Biochemist: How does an antibody cover a surface where leucines and aromatic rings lie among charged side chains? Our target is the AP complex subunit sigma from Oomycota.

Target sequence: MIESILLVSRQGKTRLAKWYLNASIKEKTRMIRDITSLVLSRPHKQCNFIEFKEKKIVYKRYASLYFIACISKDENELITLEAIHLFVEVLDRYFGNVCELDIIFNFHKVQAARSF

Starting antibody Fv: VH: EVQLVESGGGLVQPGGSLRLSCAASGFTVSDNEANWVRQAPGKGLEWVGEIRNKYNSGTTHYAESVKGRFTISRDDSKNSLYLQMNSLKTEDTAVYYCARVVFPLTDDLDDDDRKAPWGQGTTVTVSS VL: DIVMTQTPLSLSVTPGQPASISCKSSQSRYRLILPFFLNWVLQKPGQSPQRLIYEASKRDSGVPDRFSGSGSGTDFTLKISRVEAEDVGVYYCMQSILGLTFGQGTKLEIK

Backbone model:
Amino acid sequence: MIESILLVSRQGKTRLAKWYLNASIKEKTRMIRDITSLVLSRPHKQCNFIEFKEKKIVYKRYASLYFIACISKDENELITLEAIHLFVEVLDRYFGNVCELDIIFNFHKVQAARSF
Amino acid sequence: EVQLVESGGGLVQPGGSLRLSCAASGFTVSDNEANWVRQAPGKGLEWVGEIRNKYNSGTTHYAESVKGRFTISRDDSKNSLYLQMNSLKTEDTAVYYCARVVFPLTDDLDDDDRKAPWGQGTTVTVSS
Amino acid sequence: DIVMTQTPLSLSVTPGQPASISCKSSQSRYRLILPFFLNWVLQKPGQSPQRLIYEASKRDSGVPDRFSGSGSGTDFTLKISRVEAEDVGVYYCMQSILGLTFGQGTKLEIK
């Protein structure tokens, strides 16, 4: 099960955060910071899967953006990576170019952590 | 207010052609993904096709049942969509709707930008 | 490729009672992203369709809070906590991943 999805720039700016778990704003903010730091610190050749506390993190970089999924321990990492690819394909269909998503999210008010 | 209004339906013989129009107001149609959906008498909803926004060069995709016969186009100066239907068959008989599809992950947008209106529909009857 | 299957196809409910409609996707490949693209649409008698729920669980503006959507993966549910006469119509689940795909529809009637 996907517990959250983050879209983060190479500079660490959160462009989108989507949550499927109950957590306080404080916990969500901490999770974003910790996950972002962990993903951005990895060498380019590292595998796209990270064990983090009691969760798994699956990520993929597309141009200037990192697509990050936080999943439960019993979820399949390879299926999750495929889901990220599918999600990017759908985004590309709506926005035309994944490389331009960082610009689009910056200008069109479809940006930043969207935790409620 | 955000609206879509279809027109151009009518009675046509098999093998004939018809062009449907969809006029949009309250939003810019070229900034949006738009769809044609149809409903045969007594049946459920069926997707016909889509036109992507201008940031995707307005590319179109179609259901297999209409591919090669139907063409979706857009006129930005009239803020309108069109469905050109050629080689019509009796099974194309339906009410035709246009509908706006709003991209997910847009919760920060104004209510009008999140609206996904359907038009009132226009009836196409294909019979001898 | 994606088939959306609704159950039941017909539902007769006493006013004030709850109703529940199930929607299942045929493709587990999309189970992780489908919640973002899962919608519920109502077509009242003699009217055009209108969206009620988007992103599986979010109510559209003006939709009463007695309507709730839930689910994840390939299994989704629309619940009406207390059915009212104005709720009569045909309910469709709809996905928007690869074009639009609708379920068969569930006709809700008042008993």
């Amino acid at each position: 099960m996907i517990e959250s999805i983050l879209l983060v720039s190479r500079q660490g700016k959160t462009r989108l955060a989507k949550w499927y778990l109950n957590a306080s704003i404080k916990e969500k903010t901490r999770m974003i910071r910790d996950i972002t730091s962990l993903v951005l610190s990895r060498p380019h050749k590292q595998c796209n899967f990270i064990e983090f506390k009691e969760k798994k993190i699956v990520y993929k970089r597309y141009a200037s953006l990192y697509f990050i999924a936080c999943i439960s321990k019993d979820e399949n990492e390879l299926i999750t990576l495929e889901a990220i690819h599918l999600f990017v394909e759908v985004l590309d269909r709506y926005f035309g170019n994944v490389c331009e998503l960082d610009i689009i999210f910056n200008f069109h008010k479809v940006q930043a952590a969207r935790s409620f | 207010e955000v609206q879509l209004v279809e027109s151009g339906g009518g009675l046509v013989q098999p093998g004939g052609s018809l062009r449907l129009s969809c006029a949009a107001s309250g939003f810019t149609v070229s900034d949006n993904e738009a769809n044609w959906v149809r409903q045969a008498p007594g049946k459920g909803l069926e997707w016909v096709g889509e036109i992507r926004n201008k940031y995707n060069s307005g590319t179109t995709h179609y259901a297999e049942s209409v591919k090669g016969r139907f063409t979706i186009s857009r006129d930005d100066s009239k803020n309108s969509l069109y469905l050109q239907m050629n080689s019509l068959k009796t099974e194309d008989t339906a009410v035709y709707y246009c509908a706006r599809v709003v991209f997910p992950l847009t919760d920060d947008l104004d209510d009008d930008d999140r609206k996904a209106p359907w038009g009132q529909g226009t009836t196409v009857t294909v019979s001898s | 490729d994606i088939v959306m299957t609704q159950t039941p196809l017909s539902l007769s409910v006493t006013p004030g009672q709850p109703a529940s409609i199930s929607c299942k996707s045929s493709q587990s490949r999309y189970r992780l992203i489908l919640p973002f693209f899962l919608n519920w649409v109502l077509q009242k008698p003699g009217q055009s369709p209108q969206r009620l729920i988007y992103e599986a669980s979010k109510r559209d503006s003006g939709v009463p809070d007695r309507f709730s959507g839930s689910g994840s993966g390939t299994d989704f549910t629309l619940k009406i906590s207390r059915v009212e006469a104005e709720d009569v119509g045909v309910y469709y689940c709809m996905q928007s991943i690869l074009g639009l795909t609708f379920g068969q529809g569930t006709k809700l009637e008042i008993k």

Structural biologist: It has to bury the greasy patches while leaving the charges with partners or water. All structures and binding changes here are computed predictions, not measurements. Numbering runs sequentially along each chain.

Biochemist: The first design combines heavy-chain D31L and L109Y. D31, in CDR-H1, has no steady contact, and L109, in CDR-H3, grazes target H108. What happens?

Structural biologist: Predicted binding is improved, making this the current lead. The pose shifts. L31 rests against target Q111 and hydrogen-bonds through its backbone to H108, while Y109 meets target W19 and hydrogen-bonds to K28. These contacts probably help, but neither substitution can be credited alone.

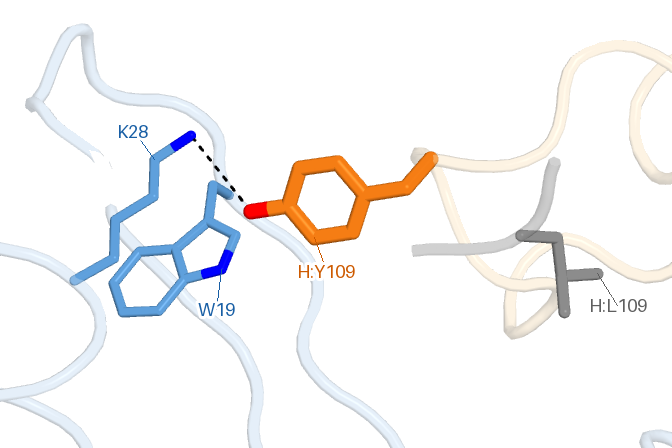
Heavy-chain L109Y near target W19 and K28, with the old side chain gray, the new one orange and target residues blue. These views use one predicted model apiece and draw its polar contacts as dashes; the text goes by what most predictions agree on, which may be fewer bonds.

Biochemist: Heavy-chain D113 in CDR-H3 just reaches target A112. What about D113E?

Structural biologist: The predicted effect is positive, and the substitution is kept. E113 only brushes target K109 and A112, which explains little. The pose shifts again, bringing heavy-chain R52 against target R93 and heavy-chain V101 against target Y94, so the benefit may be indirect.

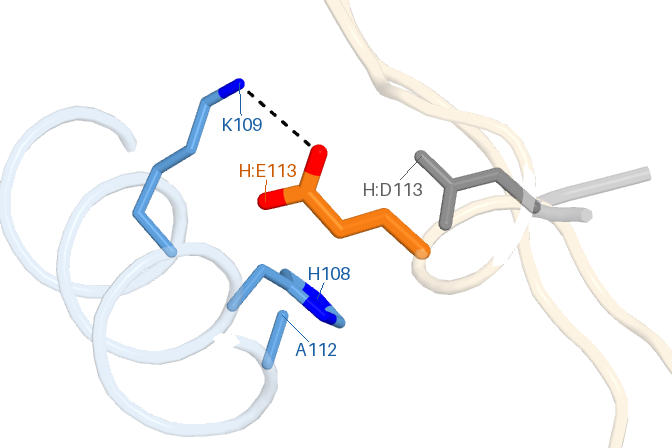
Heavy-chain D113E beside target H108, K109 and A112.

Biochemist: Light-chain I33 in CDR-L1 sits against target A83, L86 and F87. How does I33E fare?

Structural biologist: It is predicted to be strongly deleterious. No reliable pose emerges, so I can't describe new contacts. Presumably a carboxylate pays heavily for shedding water against this nonpolar helix face.

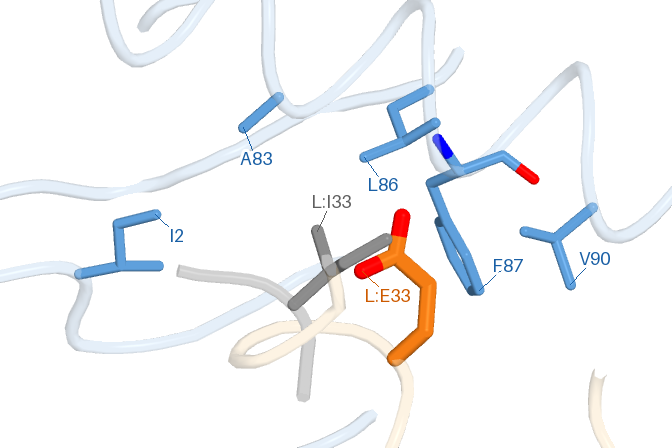
Light-chain I33E with target A83, L86 and F87.

Biochemist: And heavy-chain D108Y, where the CDR-H3 aspartate lightly touches target K109?

Structural biologist: Predicted affinity is much lower than the current lead's. The tyrosine lies against target F105 and K109, but heavy-chain L105 loses its backbone hydrogen bond to target A17, and heavy-chain F103 leaves target K18 and F87. The ring seems to gain contact at its neighbours' expense.

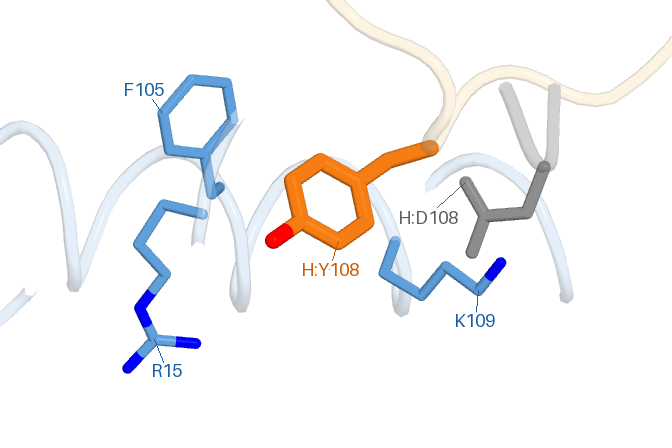
Heavy-chain D108Y near target R15, F105 and K109.

Biochemist: Heavy-chain E33 in CDR-H1 leans on target Y94. What does E33L do?

Structural biologist: It is predicted to be beneficial and joins the current lead. Leucine keeps that contact, and heavy-chain N53 gains a hydrogen bond to the backbone of target F95. The glutamate's starting salt bridge to target R93 is already absent, so a nonpolar side chain probably suits the neighbouring ring better.

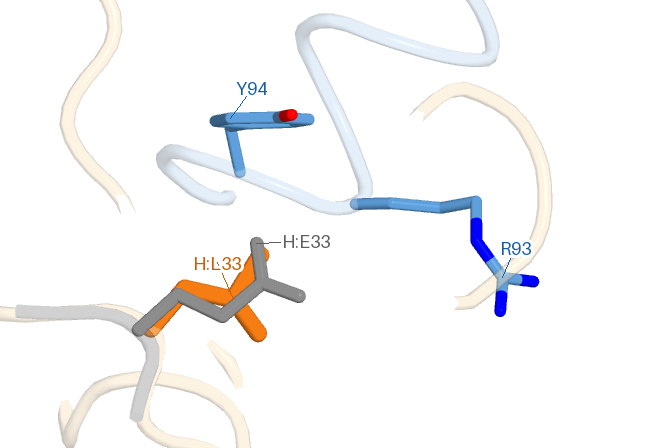
Heavy-chain E33L beside target R93 and Y94.

Biochemist: Heavy-chain G26 in CDR-H1 skims target S115 and F116. What follows from G26W?

Structural biologist: Predicted binding is greatly reduced. Tryptophan merely grazes target S115, while heavy-chain L105 loses target L16 and A17, and heavy-chain D107 loses its salt bridge to target K28. Local contacts don't explain this; perhaps glycine permits a backbone shape that larger residues resist.

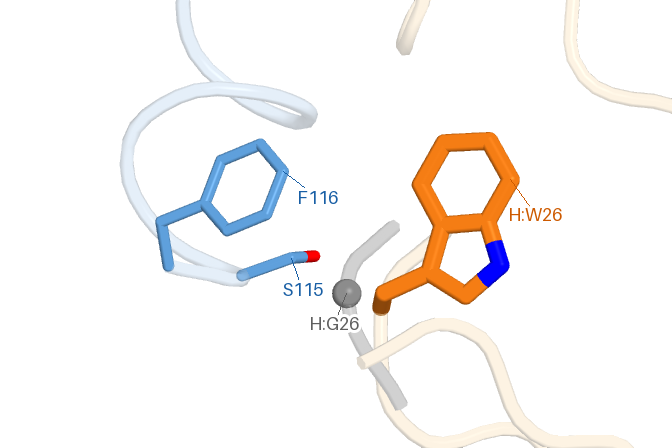
Heavy-chain G26W near target S115 and F116.

Biochemist: Suppose that glycine changes through heavy-chain G26R, together with D108F. In the current lead, D108 forms a salt bridge with target K109.

Structural biologist: The predicted effect is strongly negative. In a shifted pose, R26 finds no steady partner, and F108 trades the salt bridge for contact with target R15, L16 and F105. Either substitution could be responsible, since both positions respond poorly to a bulky replacement on its own.

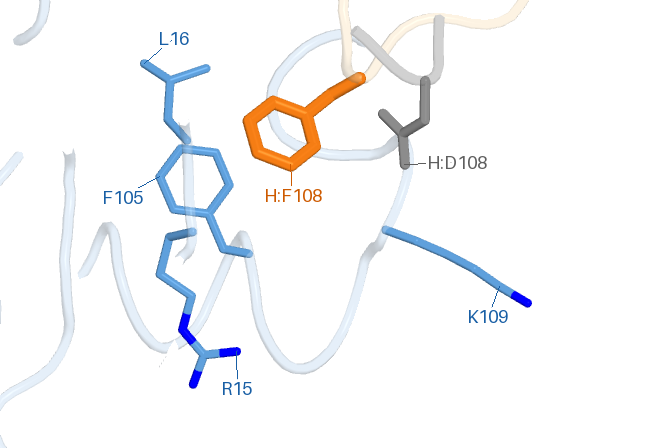
Heavy-chain D108F among target R15, L16, F105 and K109.

Biochemist: What about heavy-chain D107M with light-chain L32R? D107 pairs with target K28, and L32 nestles among target I2, E75, I79 and A83.

Structural biologist: Predicted affinity is far lower. The pose moves, and M107 only brushes target K18. R32 keeps target I79 and forms a salt bridge with E82. That pairing apparently cannot repay the lost salt bridge and nonpolar packing, though the two effects can't be separated.

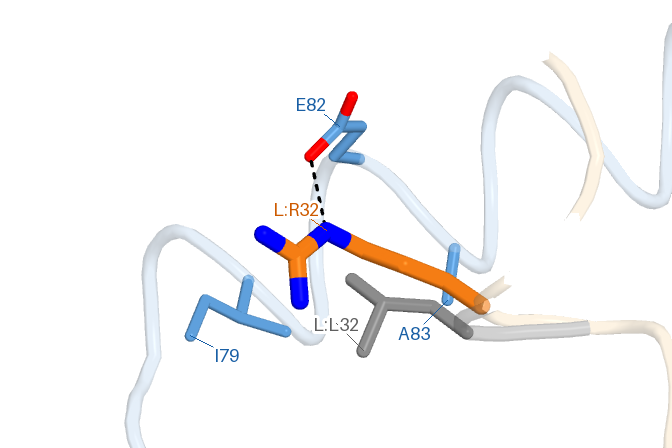
Light-chain L32R beside target I79, E82 and A83.

Biochemist: Heavy-chain F103 in CDR-H3 touches target K18, F87, L91, Y94 and F95. How does F103A compare?

Structural biologist: It is predicted to be highly deleterious. Alanine retains only target Y94 and F95. The pose shifts and heavy-chain P104 and L105 reach target L91, but they seem unable to replace a ring filling that hydrophobic hollow.

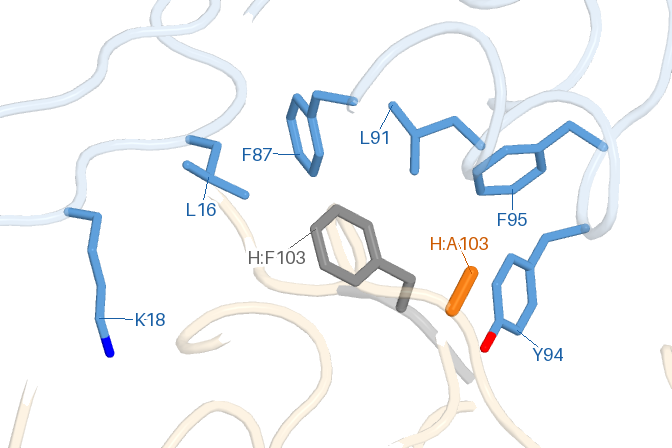
Heavy-chain F103A among target K18, F87, L91, Y94 and F95.

Biochemist: Heavy-chain Y55 in CDR-H2 rests on target I104 and F107. And Y55F?

Structural biologist: Predicted binding is essentially unchanged, so the current lead keeps tyrosine. Phenylalanine touches the same residues, suggesting that the hydroxyl contributes little.

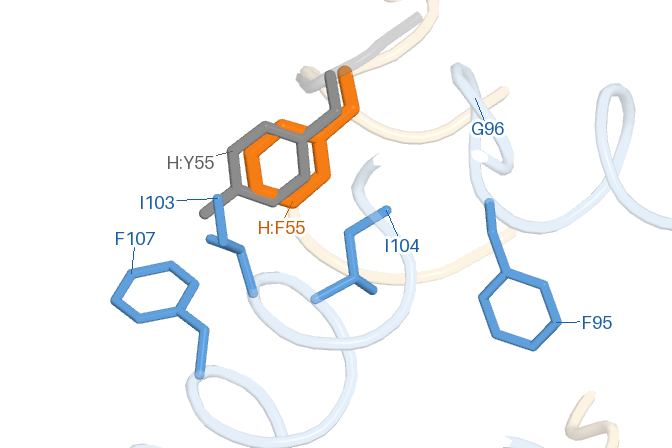
Heavy-chain Y55F near target I104 and F107.

Biochemist: Heavy-chain L105 contacts target L16, F95 and F105, and shares a backbone hydrogen bond with target A17. What does L105F give?

Structural biologist: Much lower predicted affinity. The ring keeps target L16 but otherwise meets K18 and F87. Heavy-chain P104 loses its backbone hydrogen bond to target K18, and heavy-chain T106 leaves target L16. The larger side chain probably unseats this stretch of CDR-H3, despite being hydrophobic too.

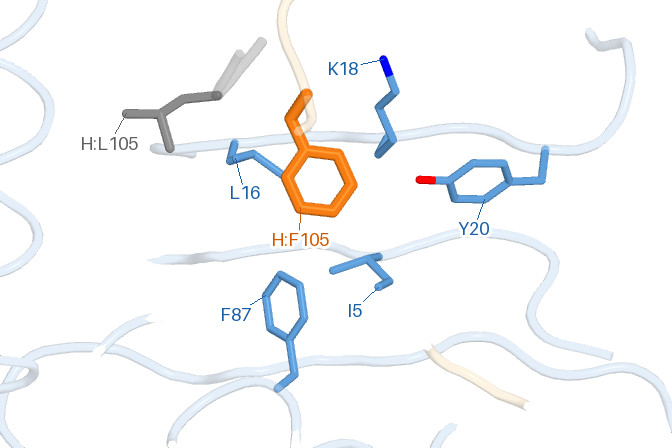
Heavy-chain L105F with target L16, K18 and F87.

Biochemist: Take heavy-chain N32Y with D108W. N32 in CDR-H1 grazes target Q111, and D108 has its salt bridge to target K109.

Structural biologist: Predicted binding is sharply reduced. Y32 scarcely reaches target H108, while W108 lies against target F105 and K109. The salt bridge goes, as does the backbone bond to target A17. As with the other aromatics at this position, heavy-chain F103 loses target K18. That suggests a disturbed loop, although N32Y may contribute.

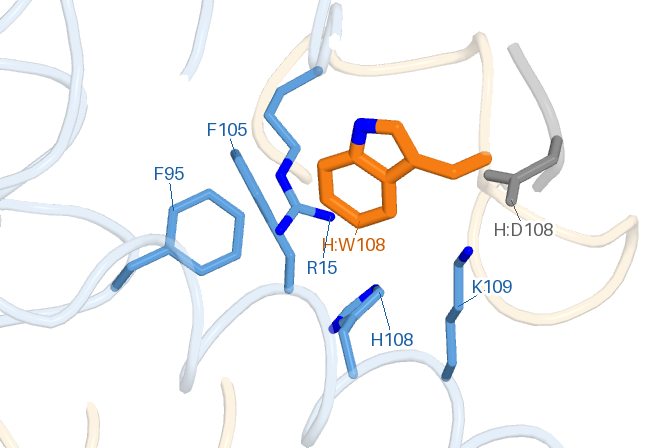
Heavy-chain D108W near target F105 and K109.

Biochemist: How about heavy-chain N56D plus P104G? N56 in CDR-H2 hydrogen-bonds to the backbone of target D92, and P104's backbone bonds to target K18.

Structural biologist: The predicted effect is negative. G104 keeps its bond, but D56 loses the asparagine's and puts a negative charge near target D92. Repulsion is a plausible cause, as is a floppier loop with glycine.

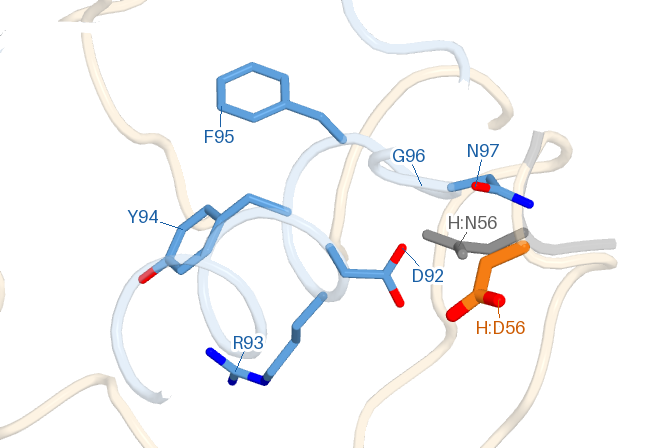
Heavy-chain N56D beside target residues D92 through N97.

Biochemist: Heavy-chain L31 sits against target Q111. What does L31Y change?

Structural biologist: It is predicted to be about neutral, and leucine stays. Tyrosine keeps target Q111 and adds F107, so the position seems to accommodate a ring without rewarding it.

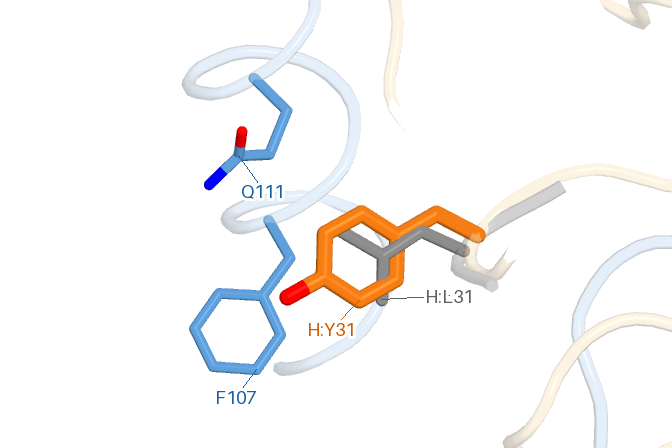
Heavy-chain L31Y near target F107 and Q111.

Biochemist: Which design ranks highest overall?

Structural biologist: The one carrying heavy-chain D31L, E33L, L109Y and D113E. Its predicted affinity is much higher than the starting design's, and its interface is modelled with confidence.

Its sequence: VH: EVQLVESGGGLVQPGGSLRLSCAASGFTVSLNLANWVRQAPGKGLEWVGEIRNKYNSGTTHYAESVKGRFTISRDDSKNSLYLQMNSLKTEDTAVYYCARVVFPLTDDYDDDERKAPWGQGTTVTVSS VL: DIVMTQTPLSLSVTPGQPASISCKSSQSRYRLILPFFLNWVLQKPGQSPQRLIYEASKRDSGVPDRFSGSGSGTDFTLKISRVEAEDVGVYYCMQSILGLTFGQGTKLEIK

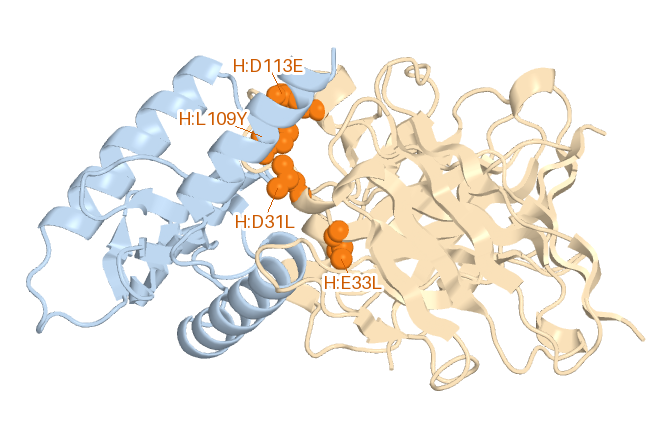
The whole final complex, with the target pale blue, the binder pale orange and side chains that differ from the start as orange spheres.

Biochemist: So what does this target want from a binder?

Structural biologist: The predictions favor a closely fitted hydrophobic centre. That means an aromatic ring at heavy-chain 103 against target F87, L91, Y94 and F95, leucines at heavy-chain 33 and 105, and aliphatic residues at light-chain 33 and probably 32. Around it, they favor glutamate at heavy-chain 113. They also support keeping heavy-chain D107 and D108 opposite target K28 and K109, and a neutral hydrogen-bond donor at heavy-chain 56, though much of that evidence comes from paired substitutions. Heavy-chain 31 accepts leucine or tyrosine, and 55 tyrosine or phenylalanine.

They disfavor charge on the nonpolar helix face, a small residue at heavy-chain 103, and added bulk at heavy-chain 26, 105 or 108, where existing CDR-H3 contacts tend to be lost.